Tuning a nanobody against a CoA-binding protein

The target was a CoA-binding protein from the Bacteroidota/Chlorobiota group.

Target sequence: MDLKSIFEKNKNIAVVGFSDKSYRDSFNIARYLKSKGFNVFGVNPRLKGMNIEGIQCYEKLEDIPEDIHIVNVFRNPECLVDLVNEVSKLKKKPNVIWTQLEVINPEAKKIAEERDFIYIENKCIFVEHRNISLN

Starting nanobody, numbered sequentially along the chain: QVQLVESGGGLVQPRGSLRLSCAASGFTLGLFTVSWYRQAPGKEREMVSTINLFDDSINYSDSVKGRFTISRDNAKNTVYLHMNSLKPEDTAVYYCNARFFRRNPWGQGTQVTVSS

Here is the predicted structure of the unmutated complex.
Amino acid sequence: MDLKSIFEKNKNIAVVGFSDKSYRDSFNIARYLKSKGFNVFGVNPRLKGMNIEGIQCYEKLEDIPEDIHIVNVFRNPECLVDLVNEVSKLKKKPNVIWTQLEVINPEAKKIAEERDFIYIENKCIFVEHRNISLN
Amino acid sequence: QVQLVESGGGLVQPRGSLRLSCAASGFTLGLFTVSWYRQAPGKEREMVSTINLFDDSINYSDSVKGRFTISRDNAKNTVYLHMNSLKPEDTAVYYCNARFFRRNPWGQGTQVTVSS
């Protein structure tokens, strides 16, 4: 799996568990990705309809009016099987499901890979992008 | 073992200068938001300066702006606080804090005393 190719080919990113609190990683990472030319969407029922620092927020993945390429997940690991099922039902399936550090669910990983998603687990998308950009 | 160690504190005369160091071992400090805090006797711990991990932006409290400078040396895994034009009210224990996701290590602090 080539992370450089993933970032070059997949520009529309939904941040699931996006926060409007500036001390939260999901807030800061979303802003970082936007600053690097990605189209970033926030998914958080509490933020439905809001625009936070240029990031449009939605209640559900299916509500986003654009095709999503990467689903970046900042939710509790227990939610991941349901999330993979939700992603599987989208009309235009994303290429990548990407979970943040410590967001680990072996059952969800197995299901996602059986359904041909690229499943990146337990990695910070900011760290991986910055490492590639600097090297 | 994850550890932050502050050094460089001491006794200094008013309008003097000091450089504090915050050295990390057991982890890469460049992957963290790093802040200096201080706590004077009988007061709450207050933010002094921060380098944001995500955009490298730097913030200072109003009380130190223009006098203190924070900097990062990733090759040495160290963050510095350059303190100039020191005043008696800068007397405090200075703490280094690193934060990323659920990791939030603190140093044990270094005493800065500015004579009155």

All structures here were modelled, and every effect on binding is a computed judgement of the predicted interface, not a measurement.

The first mutant, L31Y+L53Q, increased predicted affinity. In CDR1, L31 had only grazed the target's V127 and R130, whereas tyrosine lay against both, reached N131 and L134, and hydrogen-bonded to N131. In CDR2, position 53 traded packing on the target's F126 for a backbone hydrogen bond to R130. The binder's F100 picked up F126 and its N74 met L134, though framework R72 came near the like-charged R130. A larger ring with a polar tip plausibly suited this partly polar helix, but neither swap was tested alone. This became the parent sequence.

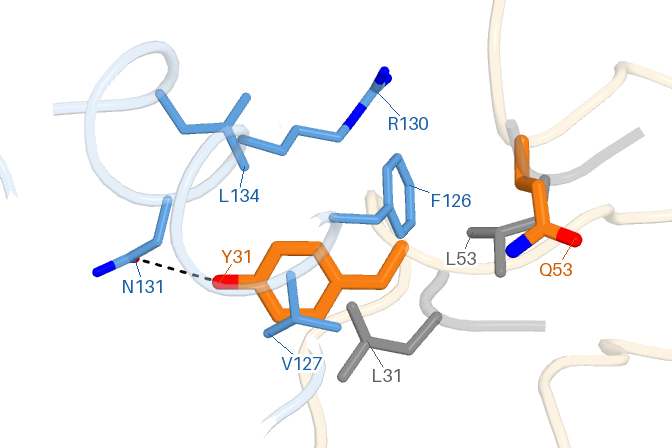
L31Y+L53Q near target F126, V127, R130, N131 and L134, with old side chains gray, new ones orange and target residues blue. The close-ups each come from a single predicted structure, whose polar contacts are dashed; the text goes by what most predictions agree on, which may be fewer bonds.

With F101M, in CDR3, computed binding went down. Phenylalanine had rested on the target's loop residues L101 and E102. Methionine kept only L101, and the binder's neighbouring R102 stopped packing on E102. A flat ring probably covered this loop better than a flexible chain could, and F101 stayed.

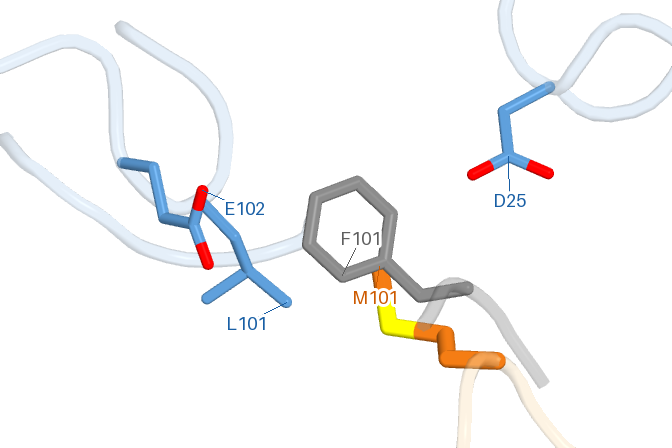
F101M with target D25, L101 and E102.

Q53F+F101H was predicted to destabilize the complex severely. The model could not place the binder with confidence, so there were no new contacts to read. Histidine offered a smaller, more polar ring to the target's L101, and phenylalanine added bulk where the backbone had bonded to R130. Either could have been responsible, and both were dropped.

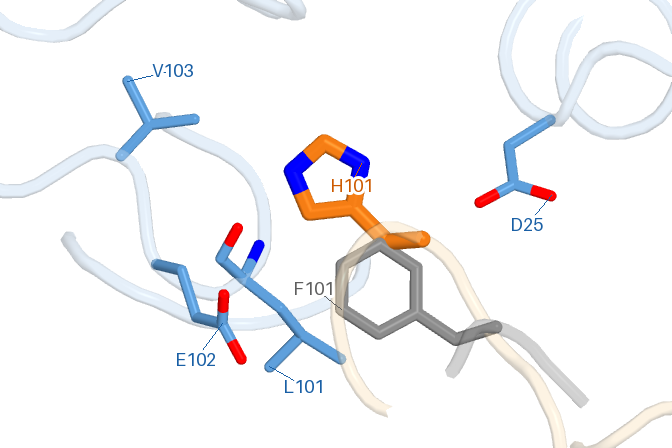
F101H with target D25, L101, E102 and V103.

Predicted binding was reduced for F54W+F101M, which was also set aside. In CDR2, F54 had sat against the target's helical residues N28, I29, Y32 and F126, and tryptophan retained all but Y32. M101 again missed the target's E102, the binder's R102 lost its packing there, and Q53 lost its bond to R130. Since F101M had already done harm alone, this said little about tryptophan.

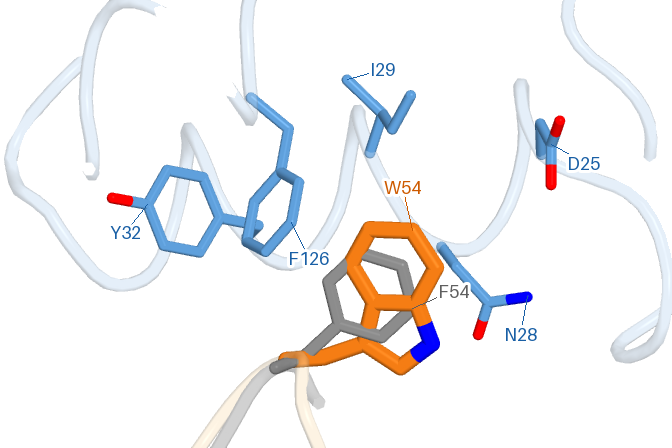
F54W with target D25, N28, I29, Y32 and F126.

F54L alone sent computed binding sharply down, leaving no reliable pose. Leucine is hydrophobic too, but it is smaller and lacks a flat face. I infer that the patch formed by the target's N28, I29, Y32 and F126 needed a broad aromatic side chain. The parent sequence kept F54.

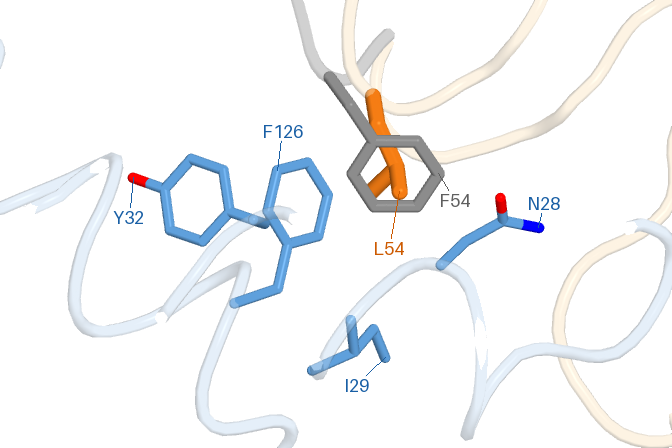
F54L with target N28, I29, Y32 and F126.

The CDR3 swap R102K was predicted to be advantageous. Arginine had packed against the target's E102 and formed a salt bridge with it, and lysine did the same. Both supply a positive charge for that acid, so these contacts did not explain the gain. The parent sequence now carried L31Y+L53Q+R102K.

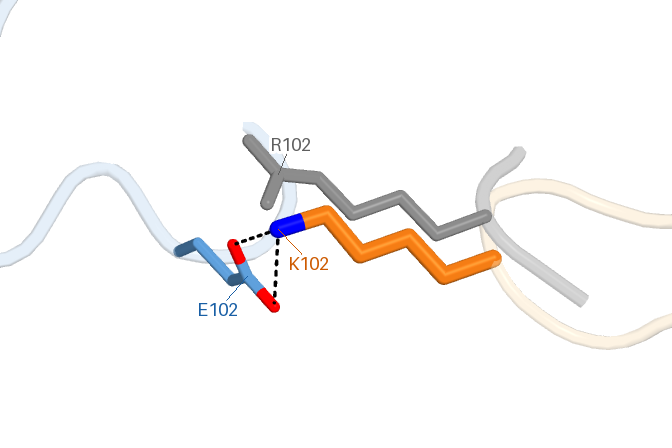
R102K with target E102.

For G30D+F54H+F100L, predicted affinity decreased steeply. No trustworthy pose emerged, and the mutant was discarded. The binder's G30 had bonded through its backbone to the target's R130, F54 had covered N28, I29 and F126, and F100 in CDR3 had spanned L101, C124, F126 and V127. Aspartate might seem a natural partner for R130, but any benefit would have been hidden by changing both phenylalanines at once.

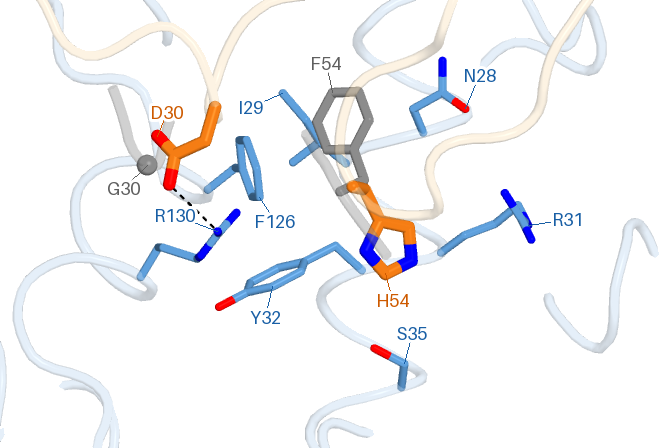
F54H and G30D with target N28, I29, R31, Y32, S35, F126 and R130.

Y31D+F54G+F101P was predicted to be highly damaging, and the parent sequence stood. Three aromatic rings went together: one from the target's helix around R130, one from the I29 and F126 patch, and one from the L101 loop. The model found no convincing arrangement. Lost packing surface was a likely cause, though glycine and proline could also have altered the binder's loop shapes.

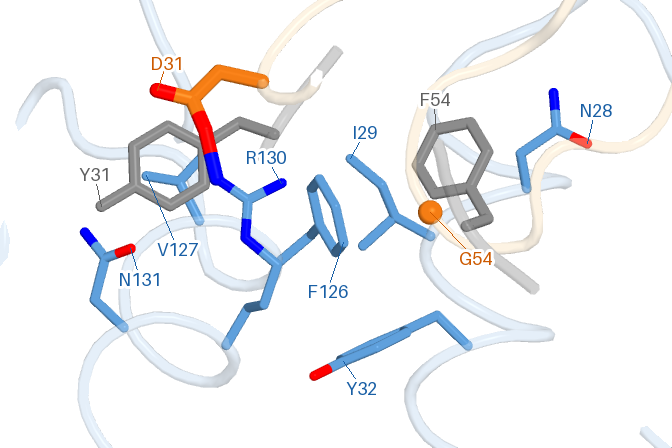
Y31D and F54G with target N28, I29, Y32, F126, V127, R130 and N131.

Computed binding also fell a long way with F54L+D56E+F101L, which had no dependable pose and was not kept. The binder's D56, in CDR2, had made only glancing contact with the target's R130, and glutamate preserved its charge. F54L had been enough for a similar collapse earlier, so the other two swaps could not be judged.

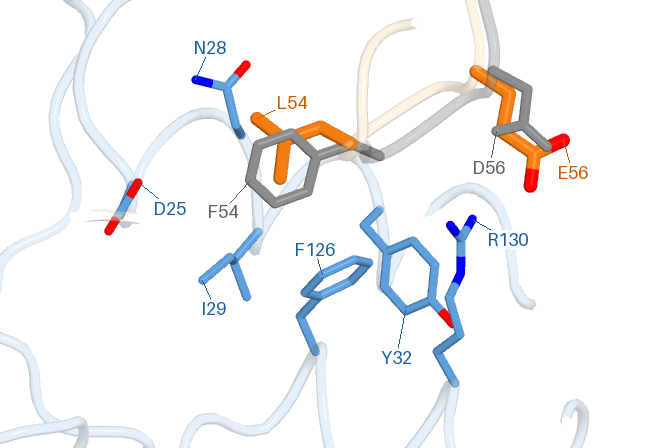
F54L and D56E, laid onto the earlier design's pose, with target D25, N28, I29, Y32, F126 and R130.

The single swap F100M greatly reduced predicted binding. Phenylalanine had linked the target's loop residues L101 and C124 with F126 and V127 on the helix. With methionine, the binder's placement became uncertain. This largely hydrophobic site seemed to need the shape and rigidity of a ring as well as a greasy side chain, so F100 remained.

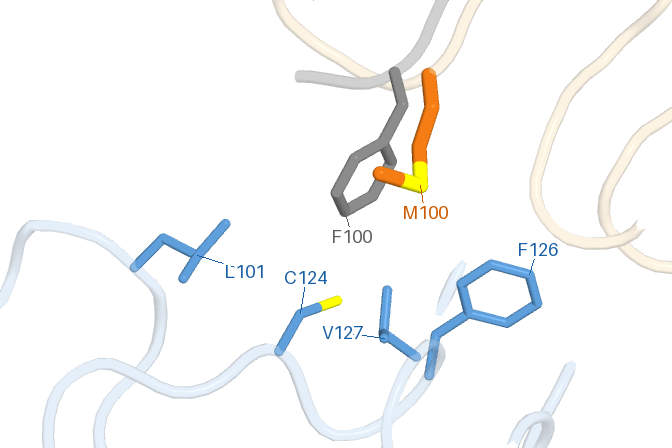
F100M with target L101, C124, F126 and V127.

G30L+Y31L+Q53G was predicted to destabilize the complex strongly and was rejected. All three binder positions had touched the target's R130, two through backbone hydrogen bonds, and no credible pose survived. Returning to leucine at 31 removed the hydroxyl available to the target's N131. Yet the starting design had also carried L31, so that swap alone seemed an incomplete explanation.

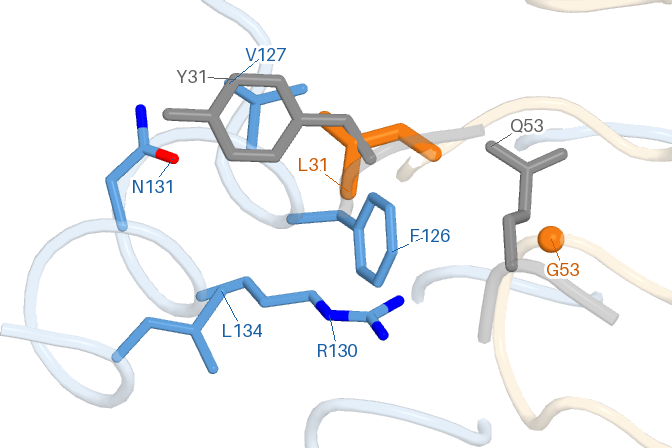
Y31L and Q53G with target F126, V127, R130, N131 and L134.

When F101M was tried on the parent sequence containing K102, predicted affinity decreased sharply. Methionine once more held the target's L101 but let go of E102. The binder's K102 lost its packing on E102, and Q53 lost its backbone bond to R130. The ring at 101 apparently supported contacts beyond its own, and it was retained.

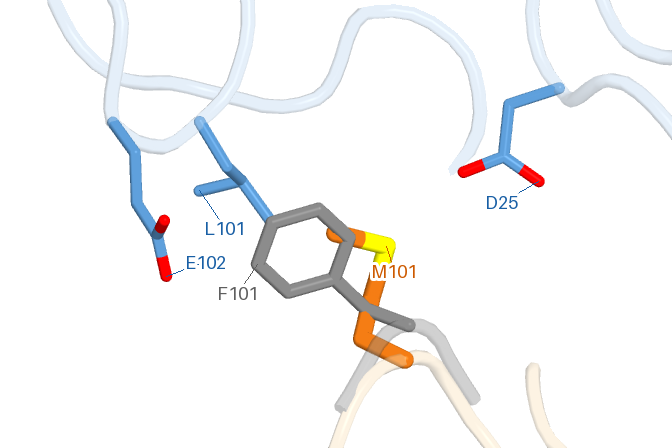
F101M with target D25, L101 and E102.

G30I+F54G+F100V drove computed binding far down and was abandoned. Glycine left no side chain for the target's N28, I29 and F126, while valine offered little reach across L101, C124 and V127. The pose was too uncertain to interpret. Both positions had already proved sensitive to single swaps, so the effect of isoleucine at 30 stayed unknown.

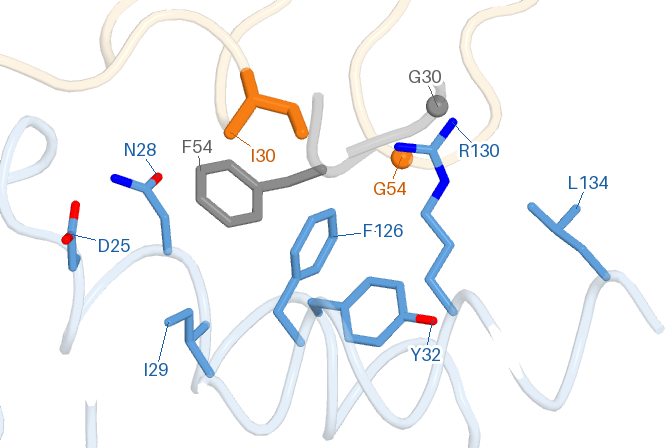
F54G and G30I with target D25, N28, I29, Y32, F126, R130 and L134.

Predicted binding was much reduced by Y31Q+Q53E, again without a reliable pose, and the parent sequence was unchanged. Glutamine could still form hydrogen bonds, but it lacked the ring that had lain along the target's V127, R130, N131 and L134. Glutamate put a negative charge near R130, although the existing bond there had used the backbone. The two effects could not be separated.

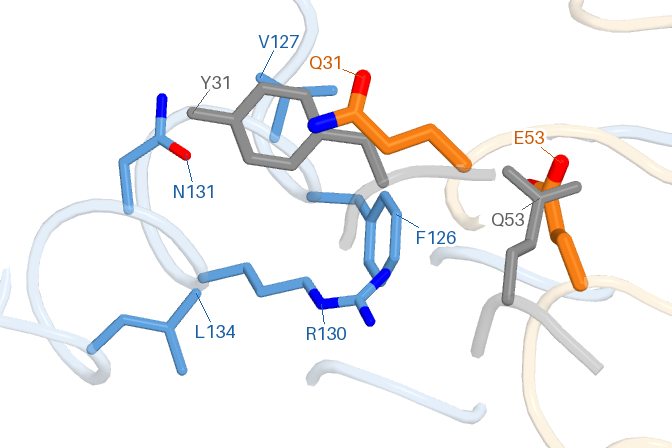
Y31Q and Q53E with target F126, V127, R130, N131 and L134.

L29I+G30I+F54W was predicted to stabilize the complex. In CDR1, position 29 made no consistent target contact before or after. I30 kept the backbone bond to the target's R130 and added packing against R130 and L134, while the binder's N74 left L134. W54 covered N28, I29 and F126 as phenylalanine had, but lacked the backbone bond to R130 that F54 had made in the parent sequence. The new hydrophobic contact at 30 was an attractive explanation, though no mutant isolated it. All three swaps were carried forward.

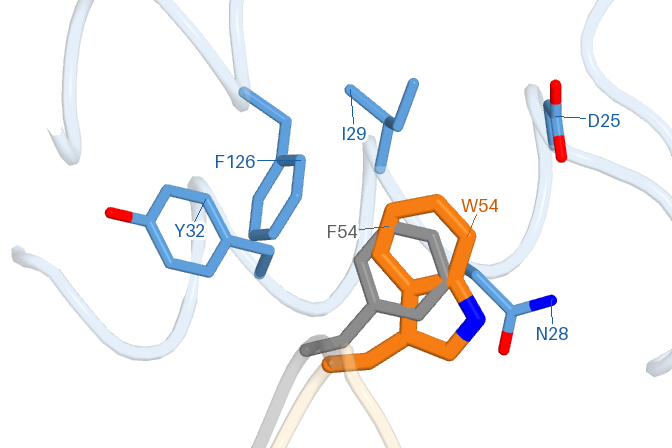
F54W with target D25, N28, I29, Y32 and F126.

I30V+Y31S+D56N was predicted to be very damaging, yielded no believable pose and was dropped. Valine shortened the side chain touching the target's R130 and L134. Serine removed a ring that by now lay on F126, V127 and R130, and asparagine neutralized the binder's D56, which had come to form a salt bridge with R130. Each could have weakened the hold on that helix.

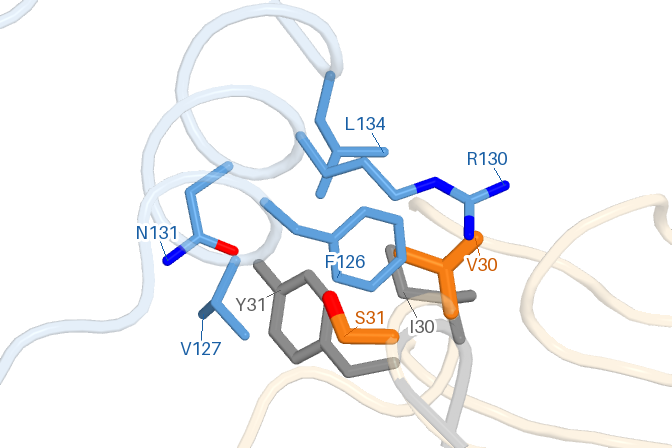
Y31S and I30V with target F126, V127, R130, N131 and L134.

The best design was therefore the parent sequence carrying L29I+G30I+L31Y+L53Q+F54W+R102K. Its predicted binding was greatly improved over the start, and its interface was modelled with confidence.

Final sequence: QVQLVESGGGLVQPRGSLRLSCAASGFTIIYFTVSWYRQAPGKEREMVSTINQWDDSINYSDSVKGRFTISRDNAKNTVYLHMNSLKPEDTAVYYCNARFFKRNPWGQGTQVTVSS

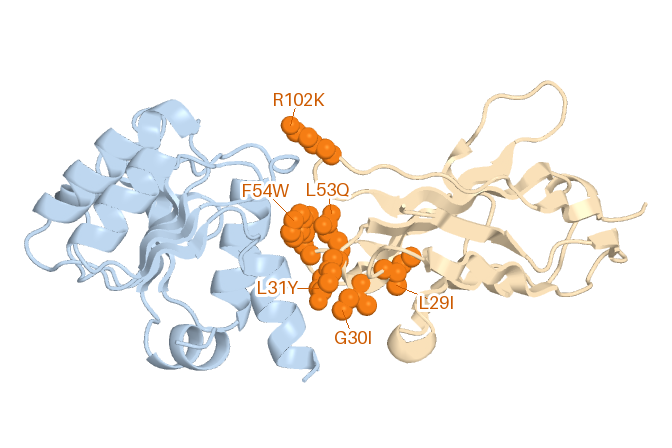
The whole final complex, with the target pale blue, the binder pale orange and side chains that differ from the start as orange spheres.

So what did this target want? Above all, the predictions favored aromatic side chains at three binder positions: phenylalanine or tryptophan at 54 against the target's N28, I29 and F126, phenylalanine at 100 against L101, C124 and V127, and phenylalanine at 101 against L101 and E102. Next door, at 102, they favored lysine over arginine as the positive partner for the target's E102.

Around the target's R130, the favored arrangement had isoleucine at 30 and tyrosine at 31 for packing, backbone hydrogen bonds from 30 and 53, and aspartate at 56 for a salt bridge, although these preferences rested on combined swaps. The clearest thing to avoid was exchanging an interface ring for a non-aromatic hydrophobic chain: leucine at 54 and methionine at 100 or 101 each lowered predicted binding on its own.